# Swapping side chains on a minibinder for ElaA

The surface in question belongs to ElaA, a protein from Gammaproteobacteria. It combines a helical face, rich in greasy and aromatic side chains, with loops carrying several charges. A 75-residue minibinder covers it using its third and fourth helices.

Target sequence: MTLTWLDVGFTELSLEQLYGLMQLRVDVFVVEQNCPYPELDGKDKHPQARHLLGLNDQGEILAYSRILAPNVSYPQASIGRVAVAKSARGQGVANQLMQGAIAIAKQHWPNDNIQIGAQDYLRQFYQQHGFVVNSDVYLEDGIEHLDMLLIYNS

Starting binder: QTPAEFAAELKRVAEDPDADSEEAEKVIDAYDGSKEDKREVAMALFDIAEESDDKFTKNMFAIMIYYLLRAALNQ

Predicted starting complex, target first:
């Protein structure tokens, strides 16, 4: 599946784009996953935050990730809110989204590695993109997590 | 009703332990604000949600923001 990819800041989001990303995040994290952490964590409006949108031919948002500057969630840059619409799954979109998110982090913070906190069941997905486990498995609200690091500029 | 007054009403709705998304949807769809008013309410809810310590309440605000933006786009 081929999408158009947009990297925008919060104040650059149109009403339609903000609606679309909120719809996707609520559908995936609140409805499907019954997310154990707050979806609205105060970081969406951060001046350095990047919102990566994957759009189809009709302008519908089918993929999303949030990329945060160093010293917002971690000392490193970070990637989170990785979401793919159910209708777009199994078509290589998650890999394109991850490659795009890493490229954006590199573009904006080329001297910083990328840190994530991941649910353990996604470990292999992130490993395929070069992330390496750098913590023990831990529980967050009863769900297994681990921290993973991408060393982009050694 | 001003956007600030409606945002405060939605805050009370979200903080009610019996709150559900169907009730929130009805309250938001009944709001007689302009497209710009609905956008302003949604932006206020981002700020109000940041101040809350309760993750279920924060997630109700995310649902309310979605309903407000949908309502604004339908005008």
């Amino acid at each position: 599946m081929t999408l158009t990819w947009l990297d925008v800041g919060f104040t650059e989001l149109s009403l339609e784009q903000l609606y679309g990303l909120m719809q996707l995040r609520v559908d995936v994290f609140v409805v499907e996953q019954n997310c154990p952490y707050p979806e609205l964590d105060g970081k969406d409006k951060h001046p350095q935050a990047r919102h990566l949108l994957g759009l189809n031919d009709q302008g519908e948002i089918l993929a999303y990730s949030r990329i945060l500057a160093p010293n917002v969630s971690y000392p490193q840059a970070s990637i989170g809110r990785v979401a793919v619409a159910k209708s777009a799954r199994g078509q290589g979109v998650a890999n394109q989204l991850m490659q795009g998110a890493i490229a954006i982090a590199k573009q904006h913070w080329p001297n910083d590695n990328i840190q994530i906190g991941a649910q353990d069941y996604l470990r292999q997905f992130y490993q395929q993109h070069g992330f390496v486990v750098n913590s023990d498995v831990y529980l967050e609200d009863g769900i297994e997590h681990l921290d993973m690091l991408l060393i982009y500029n050694s | 009703q001003t956007p600030a007054e409606f945002a405060a009403e939605l805050k009370r709705v979200a903080e009610d332990p019996d709150a559900d998304s169907e009730e929130a949807e009805k309250v938001i769809d009944a709001y007689d604000g302009s497209k710009e008013d609905k956008r302003e309410v949604a932006m206020a809810l981002f700020d109000i949600a940041e101040e809350s310590d309760d993750k279920f309440t924060k997630n109700m605000f995310a649902i309310m923001i979605y309903y407000l933006l949908r309502a604004a786009l339908n005008q």

Every structure and binding outcome here is computed, and none is measured. Each design makes its swaps on the running best, initially the starting binder.

## K35L+L69I

Is this pair a gain or a loss for binding?

Result: A predicted loss. The binder's Leu69 rests on the target's Leu18 and Tyr19, while Lys35 only grazes target Leu15. The variant has no reliable placement. Isoleucine's branching may fit poorly, but either swap could be responsible.

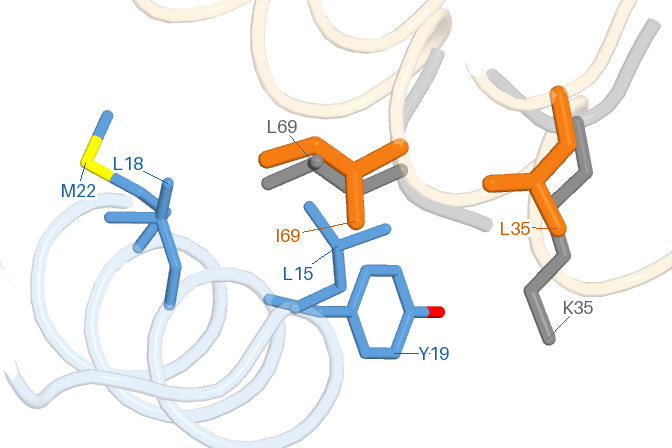
Binder swaps K35L and L69I near target Leu15, Leu18 and Tyr19, with old side chains gray, new ones orange and target residues blue. Only one of the repeated predictions is pictured each time, with dashes for its possible hydrogen bonds; some don't hold up in repeat predictions, and the text doesn't count them.

## N59R+Y66H

Would this variant outcompete the running best?

Result: No, it is expected to lose. The binder's Asn59 hydrogen-bonds to the backbone of target Glu39, and Tyr66 lies against target Tyr19 and Gln23. A longer arginine or smaller ring could disturb these contacts, though the new pose is uncertain.

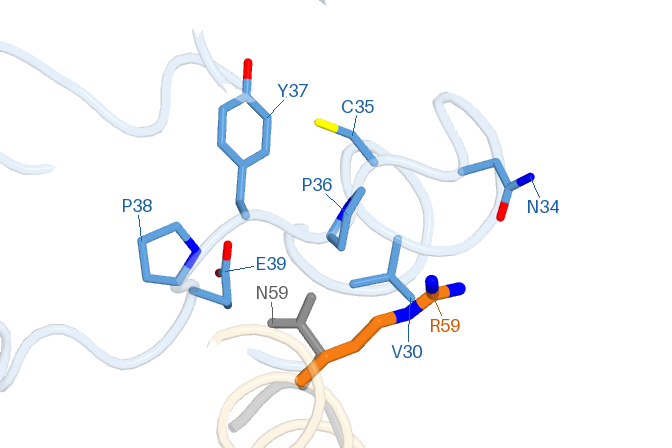
N59R beside target Val30, Pro38 and Glu39.

## A49L+L69N

Stronger binder, weaker binder, or no change?

Result: Much weaker, by prediction, with no dependable pose. Leucine adds bulk where binder Ala49 meets target Leu40. Asparagine puts a polar amide where Leu69 covers target Leu18 and Tyr19. Both are plausible costs.

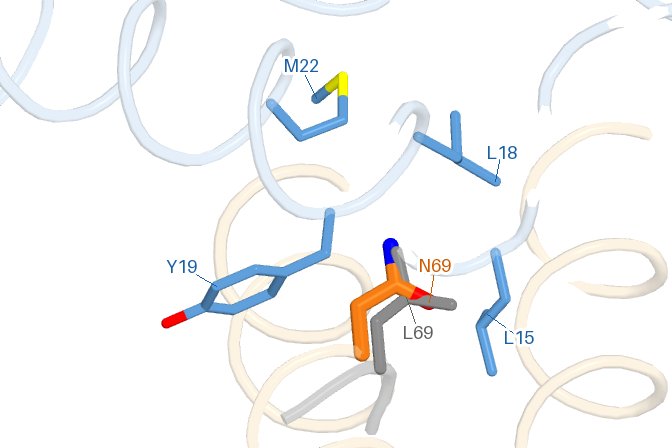
L69N beside target Leu18 and Tyr19.

## D47S+A62K

Should we consider this a downgrade?

Result: Yes, a predicted downgrade, without a settled pose. Serine cannot keep binder Asp47's salt bridge to target Lys45, and lysine may crowd the spot where Ala62 touches target Glu39 and Leu40.

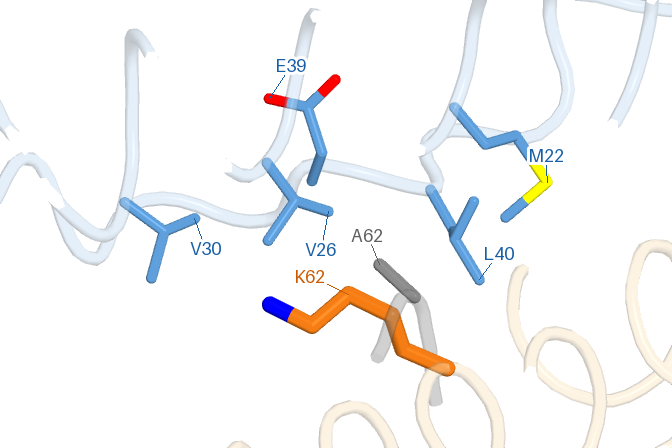
A62K beside target Glu39 and Leu40.

## A49G+Y66F

Does this make the binder stick better?

Result: No, modelled binding worsens and the placement becomes unclear. Glycine removes the binder methyl that touches target Leu40 and can loosen a helix. Phenylalanine drops the hydroxyl from the ring against target Tyr19 and Gln23. Their effects cannot be separated.

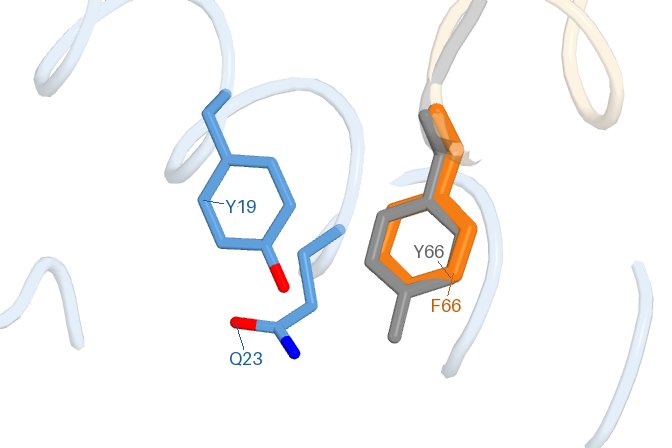
Y66F beside target Tyr19 and Gln23.

## Y66D+L73F

What happens to target engagement?

Result: It is predicted to weaken greatly, leaving no trustworthy pose. Aspartate is a short, charged substitute for the binder's Tyr66, and phenylalanine may be too bulky where Leu73 meets target Leu15, Glu16 and Tyr19.

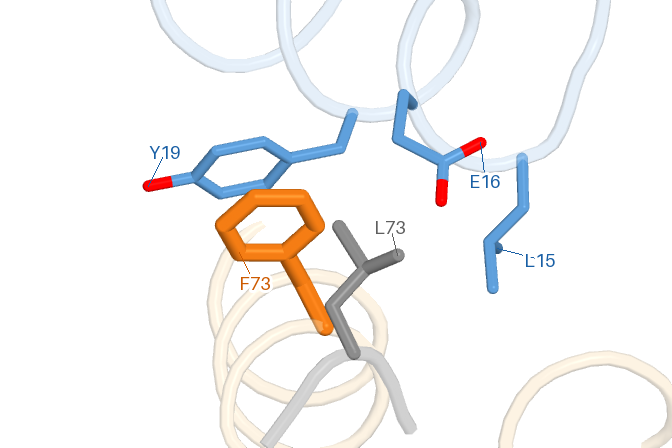
L73F beside target Leu15, Glu16 and Tyr19.

## Y66N+A72F

Do these swaps add up to a gain or a loss?

Result: A computed loss, with the docking unresolved. Asparagine has less reach than binder Tyr66 toward target Tyr19 and Gln23, while phenylalanine adds a ring where Ala72 just brushes target Leu15. Either might spoil the fit.

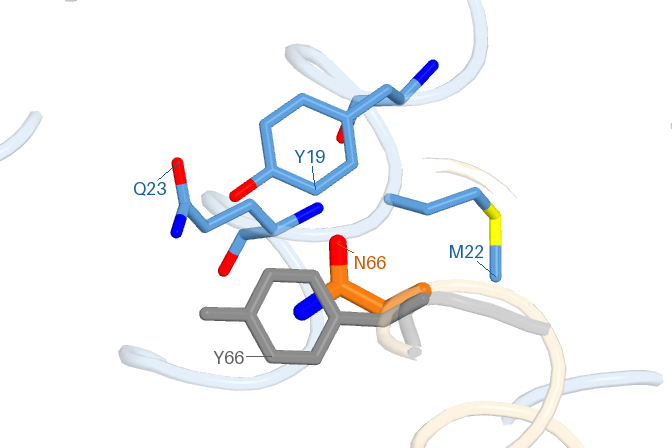
Y66N beside target Tyr19 and Gln23.

## R70F

Would this swap beat the running best?

Result: No, it is expected to fall behind. The binder's Arg70 leans on target Tyr19. Phenylalanine could in principle stack there, but no convincing pose emerges, suggesting that arginine's flexibility or charge suits the spot better.

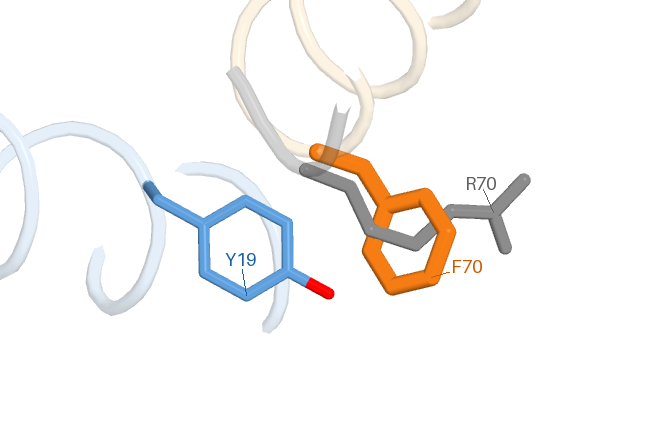
R70F beside target Tyr19.

## N59E+N74Q

Which bin: stronger, weaker or unchanged?

Result: Weaker in the model, with an uncertain pose. Glutamate cannot donate a hydrogen bond as binder Asn59 can to the backbone of target Glu39, and it brings negative charge toward that acidic residue. Binder Asn74 has no consistent contact, so N59E is the likelier, though unproven, cause.

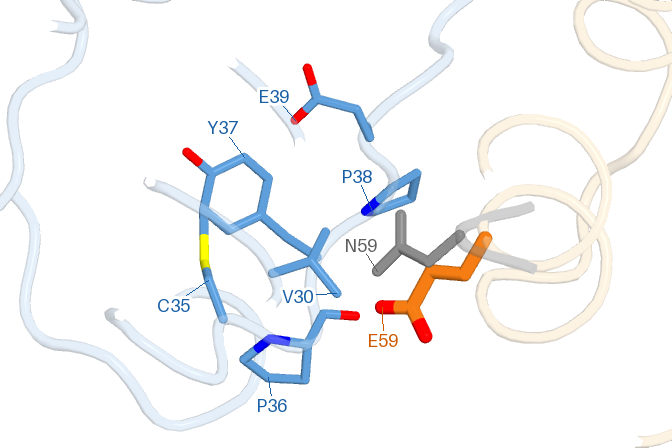
N59E beside target Pro38 and Glu39.

## E50A+Y66K

Is this a step down from the running best?

Result: No, a large predicted upgrade, and the new running best. Binder Lys66 packs against target Tyr19 and Gln23, as the tyrosine did. Glu50 lay against target Gly42, whereas Ala50 only skims Gly42 and Leu40. Removing an acid near the target's acidic loop may help, as may adding a positive charge, but neither swap is tested alone.

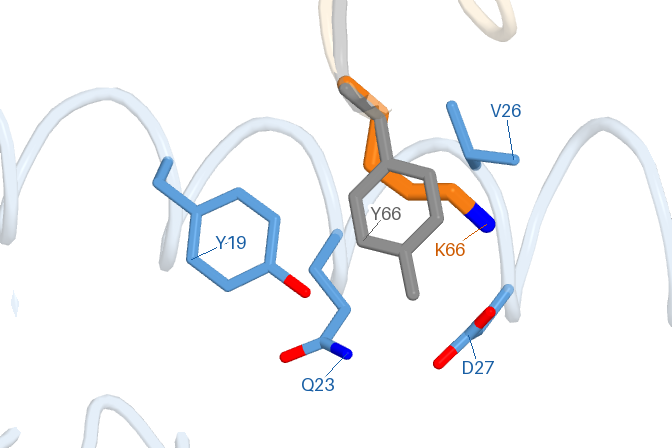
Y66K beside target Tyr19, Gln23, Val26 and Asp27.

## A49W

Does tryptophan improve the grip?

Result: No, predicted binding is far worse, with no credible pose. The binder's Ala49 sits against target Leu40, probably with no room for a double ring. The earlier designs with leucine or glycine here also lost, consistent with a methyl-sized space.

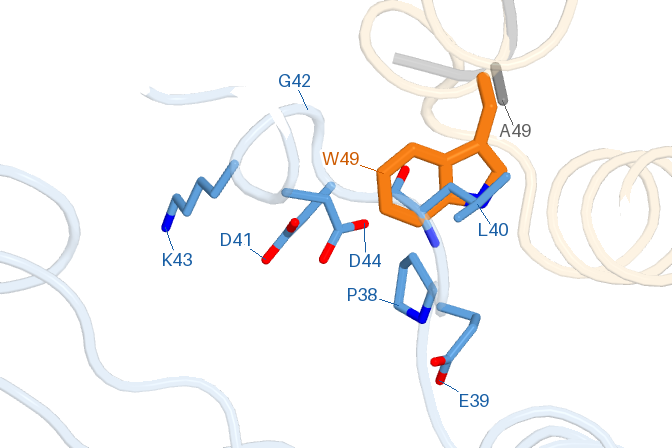
A49W laid onto the earlier design's pose, beside target Glu39, Leu40 and Asp41.

## R39K+M43L

How does engagement respond?

Result: It is predicted to strengthen, and both swaps carry forward. Binder position 39 still contacts target Leu15, and position 43 still contacts target Phe10. Leucine may offer that ring a less floppy partner than methionine, but the unchanged contacts don't explain the gain.

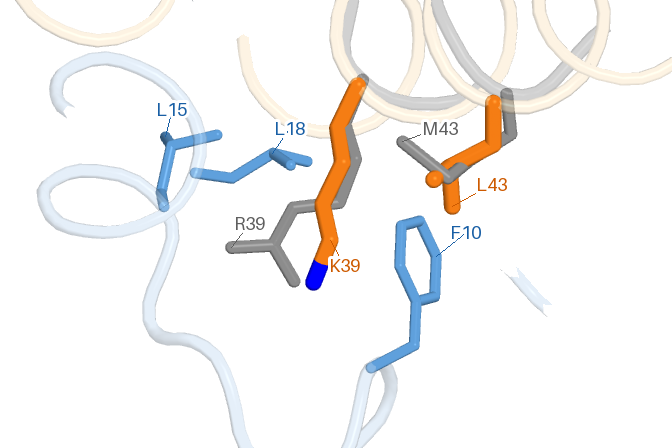
R39K and M43L beside target Phe10, Leu15 and Leu18.

## K58R

Gain or loss?

Result: A modelled gain, making this the running best. Binder Lys58 touched target Pro38 and hydrogen-bonded to the backbone of Leu40. Arg58 packs against Leu40 instead, and a backbone hydrogen bond appears between binder Leu43 and target Lys45. The broader side chain may let the binder seat differently.

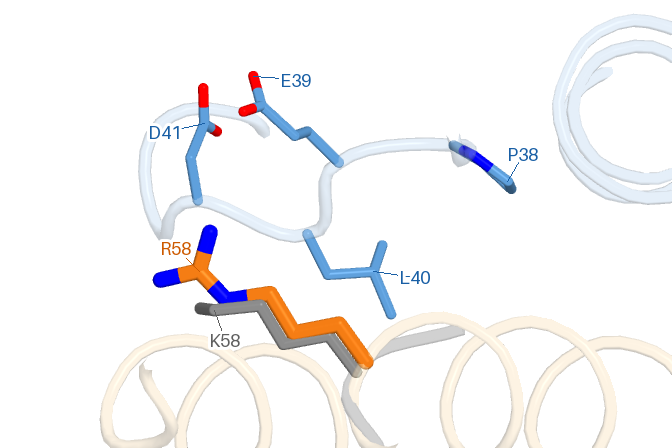
K58R beside target Pro38, Glu39, Leu40 and Asp41.

## K35E

Would this charge reversal outcompete the running best?

Result: No, it is expected to lose. Binder Glu35 makes fuller contact with target Leu15 than the lysine did, but the hydrogen bond from binder Leu43 to target Lys45 disappears. An acid probably gains little from a greasy neighbor.

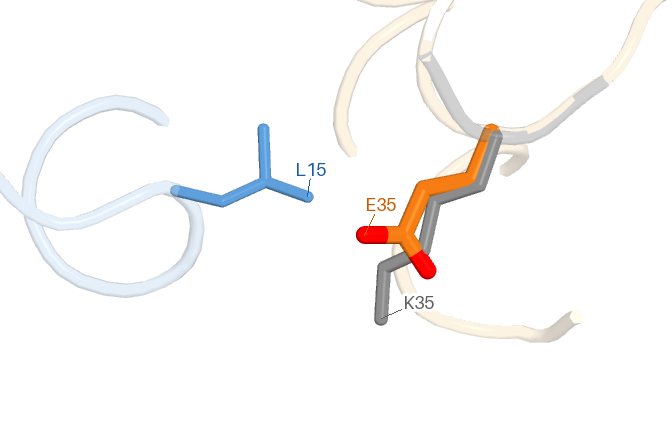
K35E beside target Leu15.

## L73K

Stronger, weaker or the same?

Result: Weaker, as predicted binding goes. Binder Lys73 keeps leucine's partners, target Leu15, Glu16 and Tyr19. Binder Leu69 and Ala72 also pick up target Leu15, and Ile63 picks up target Val30. These additions don't explain a loss, but lysine may cover this partly greasy patch less well.

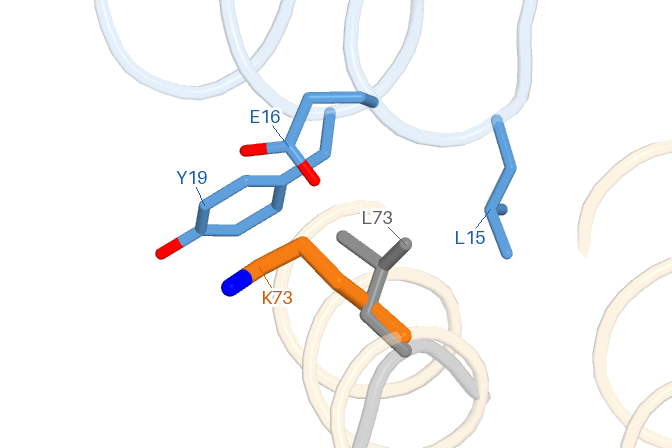
L73K beside target Leu15, Glu16 and Tyr19.

## L73M

Does methionine count as a downgrade?

Result: Yes, a computed downgrade. Binder Met73 meets the same target residues. Binder Leu69 and Ala72 gain target Leu15 while Lys39 loses it, and Lys55 reaches target Cys35. Since methionine is greasy too, leucine's compact, branched shape seems to matter.

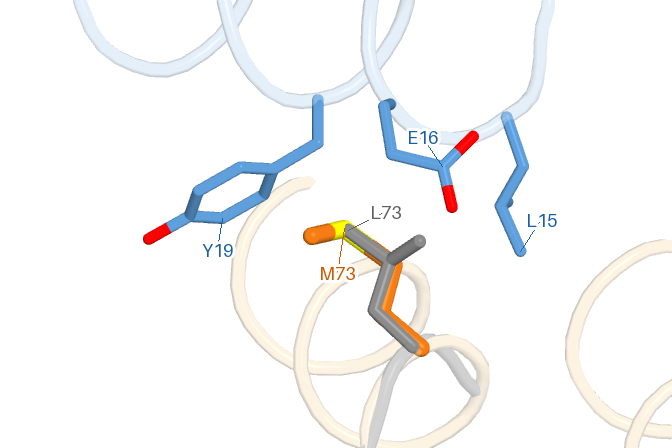
L73M beside target Leu15, Glu16 and Tyr19.

## K66G

Does glycine make the binder hold tighter?

Result: No, predicted binding worsens. Binder Lys66 lay along target Tyr19 and Gln23, whereas glycine hardly reaches Tyr19. Binder Ile65 also loses target Met22. The lysine apparently supplies useful packing, and glycine may weaken the helix as well.

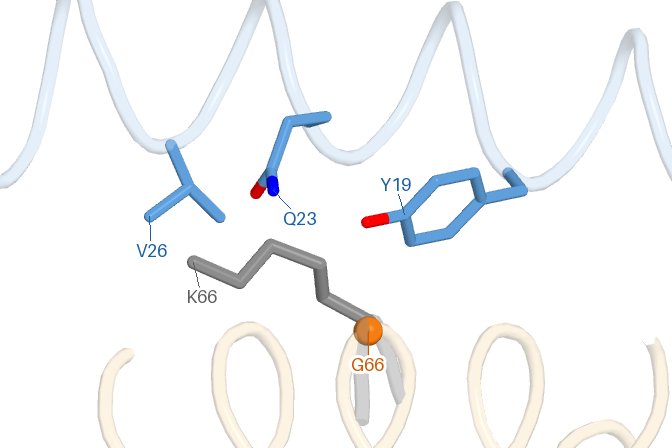
K66G beside target Tyr19, Gln23 and Val26.

## F46I

What does this do to engagement?

Result: It is predicted to fall sharply. The binder's Phe46 spans target Phe10, Met22, Leu40, Asp44 and Lys45. Isoleucine keeps only Phe10 and Lys45, and binder Leu43's backbone hydrogen bond goes too. Being greasy seems insufficient without the ring's reach.

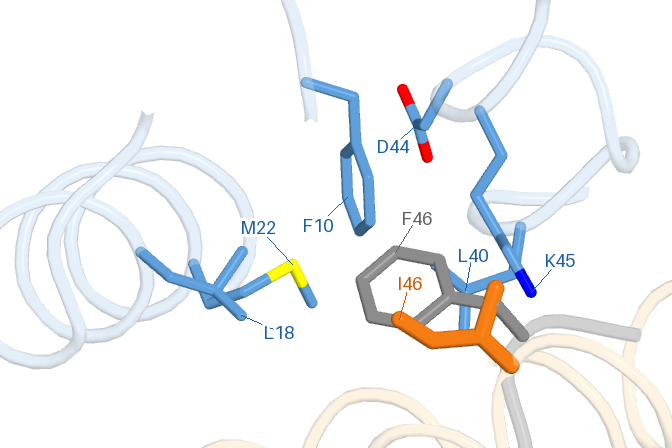
F46I beside target Phe10, Met22, Leu40, Asp44 and Lys45.

## What ElaA wants from a binder

The best design overall carries R39K+M43L+E50A+K58R+Y66K. It is predicted to bind far better than the start, through a confidently modelled interface.

Final binder: QTPAEFAAELKRVAEDPDADSEEAEKVIDAYDGSKEDKKEVALALFDIAAESDDKFTRNMFAIMIKYLLRAALNQ

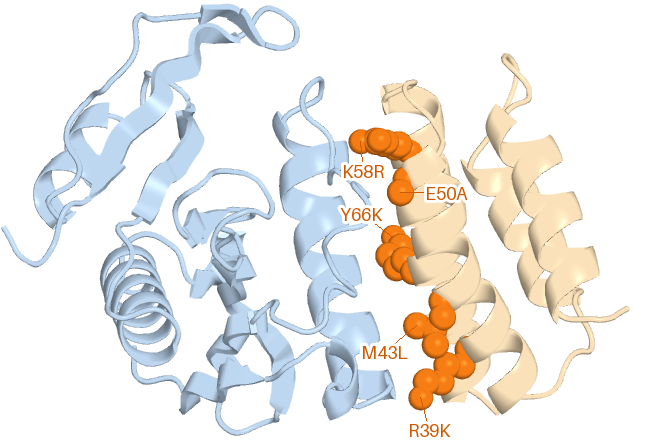
The final complex, with the target pale blue, the binder pale orange and side chains that differ from the start as orange spheres.

On the binder's third helix, the predictions favor an aromatic Phe46 bridging the target's helices and loop, and a small Ala49 against target Leu40. The best design also sets Leu43 on target Phe10 and Lys39 on Leu15, keeps Asp47's salt bridge to Lys45, and has alanine in place of the acid at 50.

On the fourth helix, they favor Arg58 against target Leu40, long positive side chains at 66 and 70 along Tyr19, and leucine at 73 over Leu15, Glu16 and Tyr19. Binder Asn59, Ala62 and Leu69 look worth keeping, though they were changed only in pairs.

The predictions argue against bulk at binder position 49, isoleucine at 46, glycine at 66, phenylalanine at 70, an acid at 35, and lysine or methionine at 73. Added contacts alone are a poor guide, and shape appears to count for more.